# Editing a nanobody against a DUF2312 domain-containing protein

Target, a DUF2312 domain-containing protein from Gammaproteobacteria: MTENERLAERFEELDARISGLEAQLTESTELSIDQTLPEASAIARDLLRAYAEHGGKDMPDTDDLLETQKAFVKGDPSLNAVRDNVRELVYYRNCIDMDRRDALPKAAERMAVRTARHIYLYLRTRAAQEGRLD

Starting nanobody, numbered sequentially along its chain: QVQLVESGGGLVQAGGSLRLSCAASGSTFGIDYMGWYRQAPGKQREVVATSFSSGNIDYADSVKGRFTISRDNDKNTVDLQMNNLKPEDTADYYCRALKLDEDYPLYDYWGQGTQVTVSS

In silico complex, binder last:
């Protein structure tokens, strides 16, 4: 399996994880940010890592989304295109960790999943345009 | 280091419209979140609408379809267009901004408020 085929397969796996969350939000009557944010954040981290490592970047051994984002953009300012999406997920995490739930939007659980979807769409499209999926 | 100034409040008849504006000044780079909150007499402060630097927006159910939040990056402003106003929209309206510091913590800023009164 080529490196490009591996990346394409990884994006399909991550798309399926996002689709699973989206389906739960459509089918479930009540999901909360506590249920969606951990997986949405893990998906975002995995997306950034997969894209960067395929591009040859040495990514730090961390599960932290903010640290992953900092390494992700280093050396390529054009990757700041997803910076605000990643910061939105970190914002939700920090609101919860600091007991500042008053600063969460009403539909935070949906917005977290939408944000992961946006990161996926951007990176998938960019990888395709860069010839990294074929 | 961020100062928020609201304007546009006032008295309006039910069914009418108002546009609130919030101007941010000072160290306004990196504001992640801007939103509108309201507090009616004797009630807890509640979120009305939020806007993230990502472009994501959310509304309270009670205002959905009637209120529109918009953000102007050139002017560092966030506006709330309020249409089809009802007496239950009567409240003090507050602008809020939050910045996520690179390391932590979350910086939280509030405006002084602008009063909206909707008469029947």
């Amino acid at each position: 399996m080529t490196e490009n085929e591996r990346l394409a397969e990884r994006f399909e796996e991550l798309d399926a994880r996002i689709s699973g969350l989206e389906a739960q939000l459509t089918e479930s009557t009540e999901l909360s940010i506590d249920q969606t944010l951990p997986e949405a954040s893990a998906i975002a981290r995995d997306l950034l890592r997969a894209y960067a490592e395929h591009g040859g970047k040495d990514m730090p051994d961390t599960d932290d989304l903010l640290e992953t984002q900092k390494a992700f953009v280093k050396g390529d300012p054009s990757l700041n295109a997803v910076r605000d999406n990643v910061r939105e997920l970190v914002y939700y995490r920090n609101c919860i960790d600091m007991d500042r739930r008053d600063a969460l939007p009403k539909a935070a659980e949906r917005m977290a999943v939408r944000t992961a979807r946006h990161i996926y769409l951007y990176l998938r499209t960019r990888a395709a345009q860069e010839g990294r999926l074929d | 280091q961020v100062q928020l100034v609201e304007s546009g409040g006032g008295l309006v008849q039910a069914g009418g419209s108002l546009r609130l504006s919030c101007a941010a000044s000072g160290s306004t780079f990196g504001i992640d979140y801007m939103g509108w909150y309201r507090q009616a007499p004797g009630k807890q402060r509640e979120v009305v609408a939020t806007s993230f630097s990502s472009g994501n927006i959310d509304y309270a159910d009670s205002v959905k379809g009637r209120f529109t939040i918009s953000r102007d990056n050139d002017k560092n402003t966030v506006d709330l267009q309020m249409n089809n106003l009802k007496p239950e929209d009567t409240a003090d309206y507050y602008c809020r901004a939050l910045k996520l510091d690179e390391d932590y913590p979350l910086y939280d800023y509030w405006g002084q408020g602008t009063q909206v009164t909707v008469s029947s």

All structures and binding effects described here are computed, not measured.

## The Arg87 helix and Asp102 loop of the target

Design 1, p.Arg96Lys/p.Leu100Ile, is predicted to bind far worse than the start, which remains the running best. In the binder's CDR3, Arg96 forms a salt bridge with target Asp102 and hydrogen-bonds to its backbone, while Leu100 lies against target Arg87, Val90 and Asn94. Lysine has less hydrogen-bonding capacity, and isoleucine branches nearer the backbone. Either could spoil the fit, but the variant cannot be placed reliably on the target.

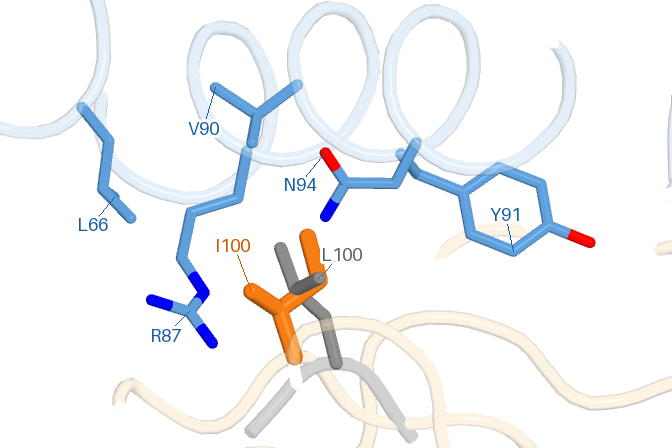
Binder edit p.Leu100Ile, with the old side chain gray, the new one orange, and target residues including Arg87, Val90 and Asn94 blue. The close-ups each come from a single predicted structure, whose polar contacts are dashed; only those that persist from model to model count as bonds in the text.

Design 2, p.Asp32Glu/p.Asn56Ser/p.Asp108Glu, is predicted to improve binding and becomes the running best. The longer Glu32 in CDR1 keeps the salt bridge to target Arg87 and also reaches target Tyr91. Ser56 in CDR2 gives up hydrogen bonds to target Glu88 and Thr115 and rests on target Met111. Glu108 in CDR3 still pairs with target Arg100.

The pose also shifts. Binder Phe52 leaves target Glu88, Tyr92 and Met111 for Ala103 and Leu104, and binder Tyr33 meets target Ala103. Closer packing on this loop may explain the gain, though no single edit can be credited.

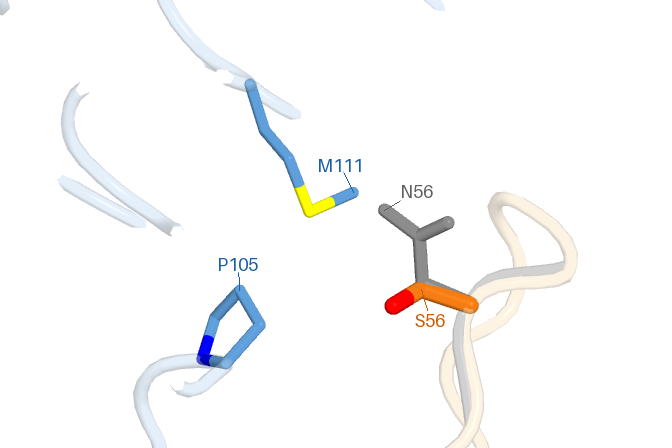
Binder edit p.Asn56Ser near target Pro105 and Met111, with the old binder laid onto the new pose.

## CDR1, CDR2 and the face around target Tyr91

Design 3, p.Tyr33Ile/p.Phe52Leu, is predicted to weaken binding greatly. In the running best, both binder rings lie against target Tyr91 and Ala103, with Phe52 extending to target Leu104 and Pro105. The replacements are hydrophobic but smaller, and together may leave this face poorly covered. No dependable pose emerges.

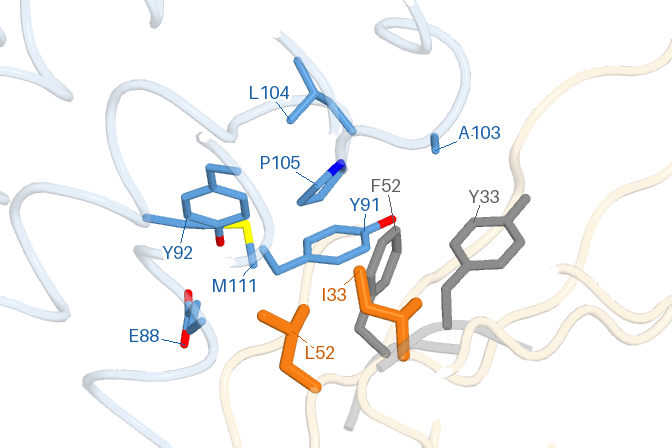
Binder edits p.Tyr33Ile/p.Phe52Leu beside target Tyr91, Ala103, Leu104 and Pro105.

With p.Tyr33Glu/p.Asp58Val, design 4 is far inferior by the score, and its placement is uncertain. Glutamate brings charge to the largely nonpolar patch under binder Tyr33. Valine cannot reproduce the hydrogen bond from binder Asp58 to the backbone of target Lys106. Either mismatch could be responsible.

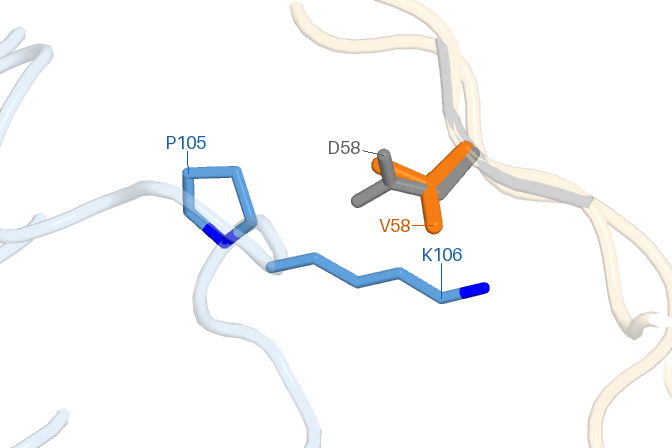
Binder edit p.Asp58Val near target Pro105 and Lys106, overlaid on the earlier pose.

Design 5, p.Ser54Thr/p.Glu102Gly/p.Leu106Phe, is predicted to destabilize the complex severely, leaving no clear binding mode. Binder Ser54 and Glu102 only graze the target, whereas binder Leu106 nestles among target Tyr91, Asn94, Cys95 and Met98. A phenyl ring may crowd that site, and glycine may loosen CDR3, but the edits cannot be separated.

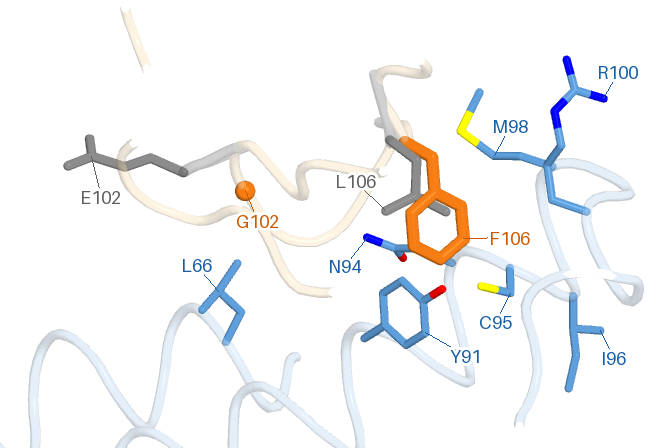
Binder edits p.Glu102Gly/p.Leu106Phe overlaid on the earlier pose, with target Tyr91, Asn94, Cys95 and Met98.

In design 6, p.Glu32Asp/p.Phe52Ser/p.Glu108Asp is predicted to impair binding sharply. The binder acids paired with target Arg87 and Arg100 return to their shorter starting forms, and serine replaces the ring spanning target Tyr91 and the Ala103 to Pro105 stretch. Lost packing and reach are plausible causes, although the model cannot settle on new contacts.

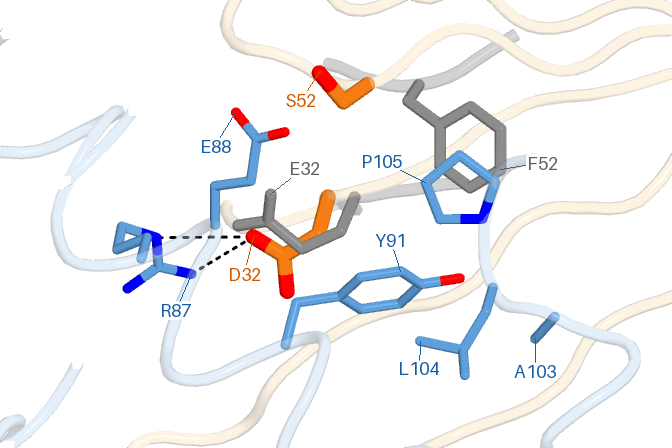
Binder edits p.Glu32Asp/p.Phe52Ser with target Arg87, Tyr91 and Pro105.

Design 7, p.Phe52Arg/p.Ser56Ala/p.Arg96Ile, is predicted to bind much worse and finds no convincing position on the target. Arginine puts a charge on the hydrophobic patch under binder Phe52, alanine removes a hydroxyl beside target Met111, and isoleucine cannot form a salt bridge with target Asp102. The combination probably misplaces both charge and nonpolar surface.

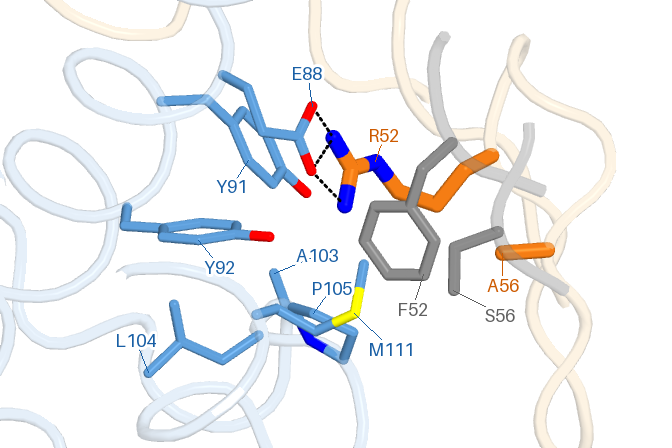
Binder edits p.Phe52Arg/p.Ser56Ala near target Tyr91, Pro105 and Met111.

The edits of design 8, p.Asp58Asn/p.Leu98Glu, are predicted to weaken binding greatly, and the pose is unresolved. Binder Leu98 touches target Ala103, where a carboxylate might be buried without a partner. Asparagine could in principle keep the hydrogen bond from binder Asp58 to the target Lys106 backbone, but it lacks the negative charge that may suit this neighbour.

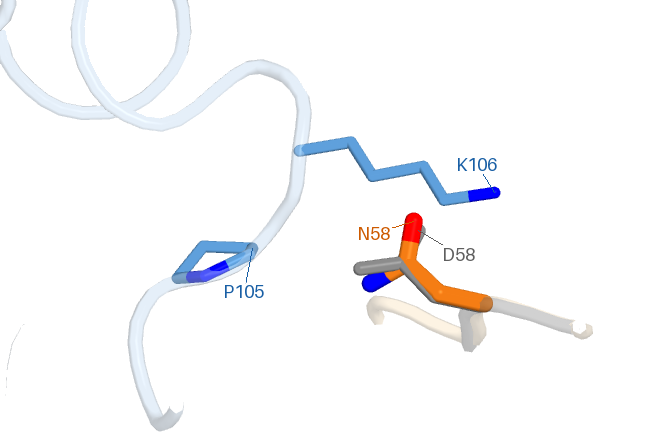
Binder edit p.Asp58Asn overlaid on the earlier pose, beside target Pro105 and Lys106.

Design 9, p.Ser54Asn/p.Lys99Leu, is predicted to strengthen binding and replaces design 2 as the running best. Binder Ser54 only brushes target Glu88 and Met111, while the longer Asn54 lies against that glutamate and hydrogen-bonds to it. Binder residue 99 has no lasting target contact as either lysine or leucine, but its neighbour Leu98 now meets target Tyr91. The new hydrogen bond is a plausible contributor, as is an indirect effect on the shape of CDR3.

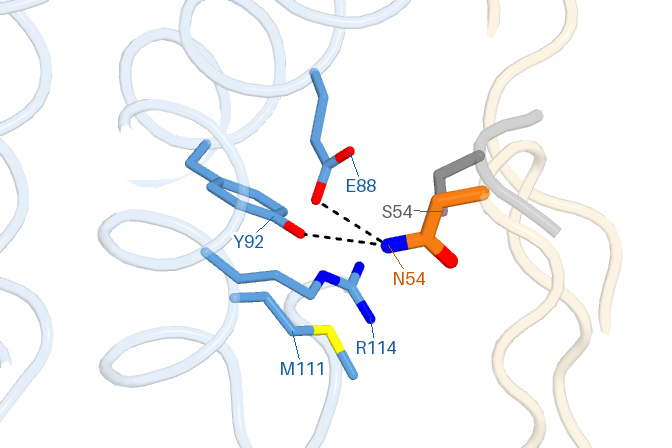
Binder edit p.Ser54Asn with target Glu88, Tyr92, Met111 and Arg114.

## The CDR3 contacts and their surroundings

Design 10, p.Tyr59Phe/p.Leu100Val/p.Leu106Phe, is far inferior to the running best by the score and yields no trustworthy pose. Binder Tyr59 hydrogen-bonds to target Lys106 through its own backbone, which phenylalanine retains. Valine shortens the side chain lying on target Arg87 and Tyr91. As in design 5, binder Phe106 may be too bulky for the site beside target Cys95 and Met98.

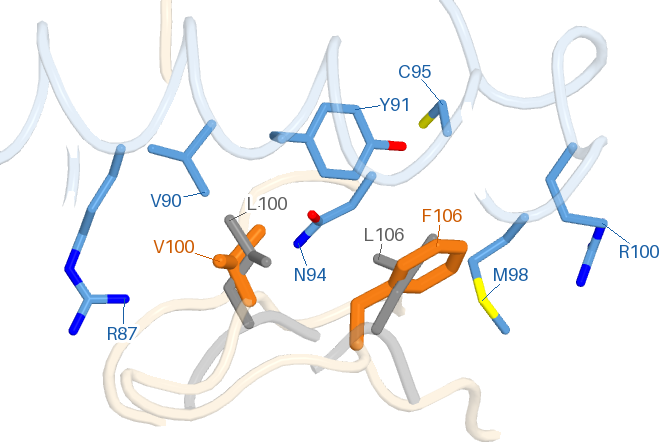
Binder edits p.Leu100Val/p.Leu106Phe along target Arg87, Tyr91, Cys95 and Met98.

In design 11, p.Tyr33Asn/p.Arg96Tyr is predicted to destabilize the complex greatly. Asparagine offers little nonpolar surface to target Tyr91 and Ala103. Tyrosine removes the like-charge approach of binder Arg96 to target Arg100, but also its salt bridge with target Asp102. With the new geometry undetermined, the inference is that the losses outweigh any relief.

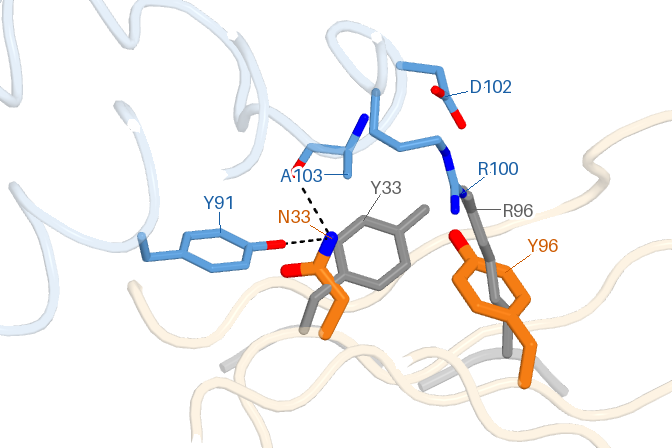
Binder edits p.Tyr33Asn/p.Arg96Tyr near target Tyr91, Arg100, Asp102 and Ala103.

Design 12, p.Asp101Glu/p.Leu106Ala, is predicted to bind far worse, with no well-defined complex. Binder Asp101 hardly reaches target Arg87, and glutamate preserves its charge. Binder Leu106 now contacts target Tyr91, Asn94, Cys95, Met98 and Arg100, so a methyl group would probably leave a gap.

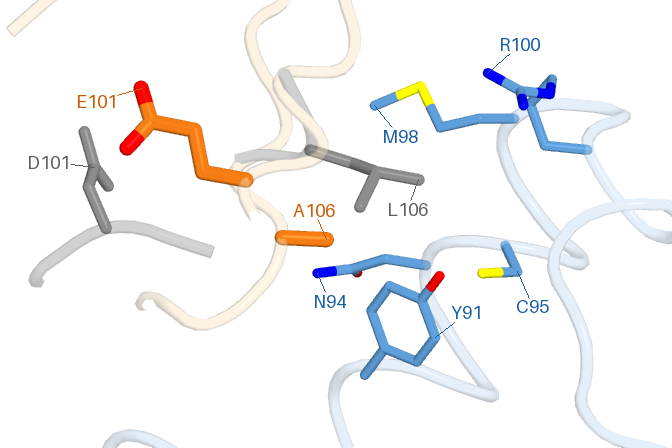
Binder edits p.Asp101Glu/p.Leu106Ala with target Tyr91, Cys95, Met98 and Arg100.

Design 13 carries p.Leu98Tyr/p.Leu106Thr and is predicted to impair binding severely. Both binder leucines rest on target Tyr91. Tyrosine may overfill one space while the small, polar threonine underfills the other, though the model is too uncertain to show either.

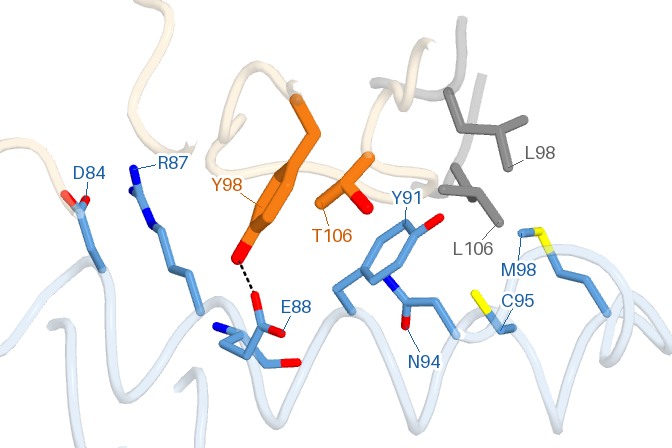
Binder edits p.Leu98Tyr/p.Leu106Thr near target Arg87, Tyr91, Asn94 and Met98.

With p.Phe52Gly/p.Arg96Trp/p.Tyr104Asn, design 14 is much inferior by the score and cannot be positioned with confidence. Glycine removes the ring against target Tyr91, Leu104 and Pro105, and tryptophan has no charge for target Asp102. Asparagine is probably too small to cover target Leu66, Arg87 and Val90 as binder Tyr104 does. Any of these could matter.

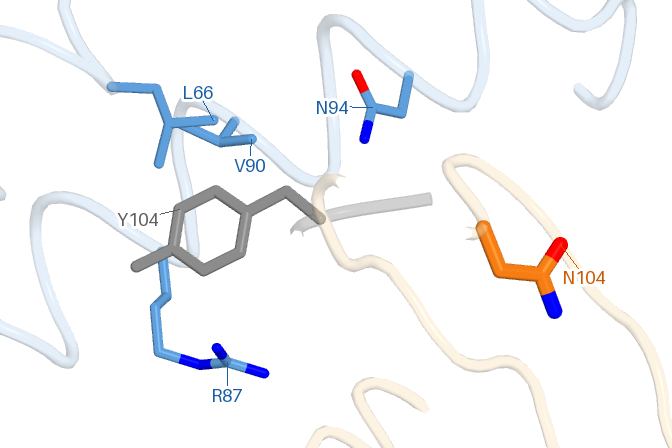
Binder edit p.Tyr104Asn overlaid on the earlier pose, with target Leu66, Arg87, Val90 and Asn94.

Design 15, p.Tyr33Leu/p.Tyr59Leu/p.Tyr104Arg, is predicted to leave binding about unchanged, so design 9 stays the running best. Binder Leu33 still touches target Ala103, but both it and binder Leu98 lose target Tyr91. Binder Leu59 and Arg104 keep their backbone hydrogen bonds to target Lys106 and Asn94, respectively. The arginine stays on target Leu66, leaves target Arg87 and Val90, and forms a salt bridge with target Asp64, despite the nearby positive charge of target Arg93. The backbone of binder Glu102 also gains a hydrogen bond to target Lys70. New polar contacts may offset the lost packing.

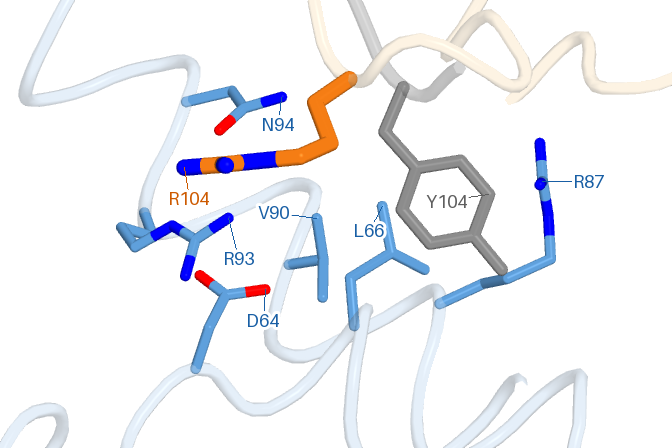
Binder edit p.Tyr104Arg among target Asp64, Leu66, Arg93 and Asn94.

In design 16, p.Ser56Lys/p.Leu106Glu is predicted to weaken binding sharply, and no credible pose results. Lysine adds length and charge beside target Met111. Glutamate might pair with target Arg100, but would have to enter the mostly nonpolar site lined by target Tyr91, Cys95 and Met98. Stripping water from either charge is probably costly.

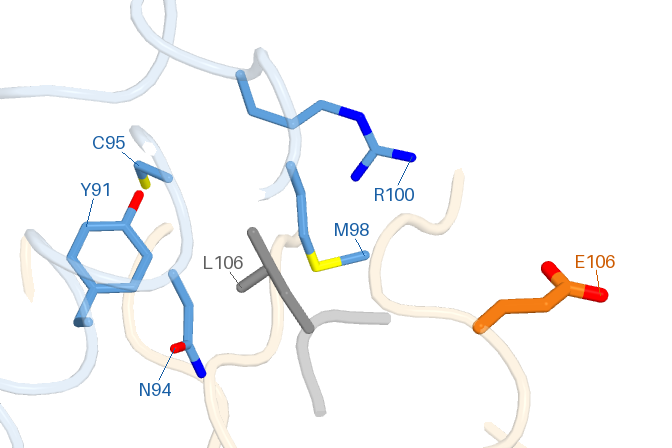
Binder edit p.Leu106Glu overlaid on the earlier pose, with target Tyr91, Cys95, Met98 and Arg100.

## The whole interface

The overall best is design 9, which carries p.Asp32Glu/p.Ser54Asn/p.Asn56Ser/p.Lys99Leu/p.Asp108Glu. It is predicted to bind far better than the start, and its interface is modelled with confidence.

Final nanobody: QVQLVESGGGLVQAGGSLRLSCAASGSTFGIEYMGWYRQAPGKQREVVATSFSNGSIDYADSVKGRFTISRDNDKNTVDLQMNNLKPEDTADYYCRALLLDEDYPLYEYWGQGTQVTVSS

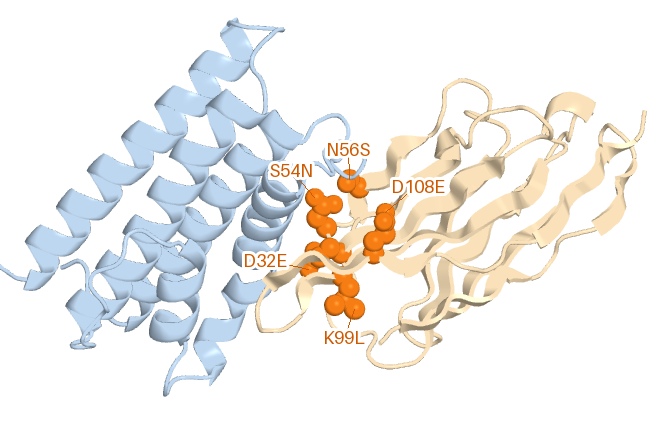
The final complex, with the target pale blue, the binder pale orange, and side chains that differ from the start as orange spheres.

The predictions favor hydrophobic cover for target Tyr91 and its surroundings, supplied by binder Tyr33, Phe52, Leu98, Leu100 and Leu106. Around this core they favor matched polar partners: binder Glu32 for target Arg87, binder Asn54 for target Glu88, binder Asp58 for the target Lys106 backbone, and binder Arg96 for target Asp102. A small serine at binder position 56 fits beside target Met111. There is some latitude at binder positions 33, 59 and 104, where leucine, leucine and arginine are tolerated together.

The predictions disfavor designs that put charge into the core, resize the CDR3 leucines that touch the target, or replace binder Phe52, Asp58 or Arg96. Every edit comes in combination with others, so these preferences are inferred from recurring patterns, most consistently at binder positions 52, 96 and 106.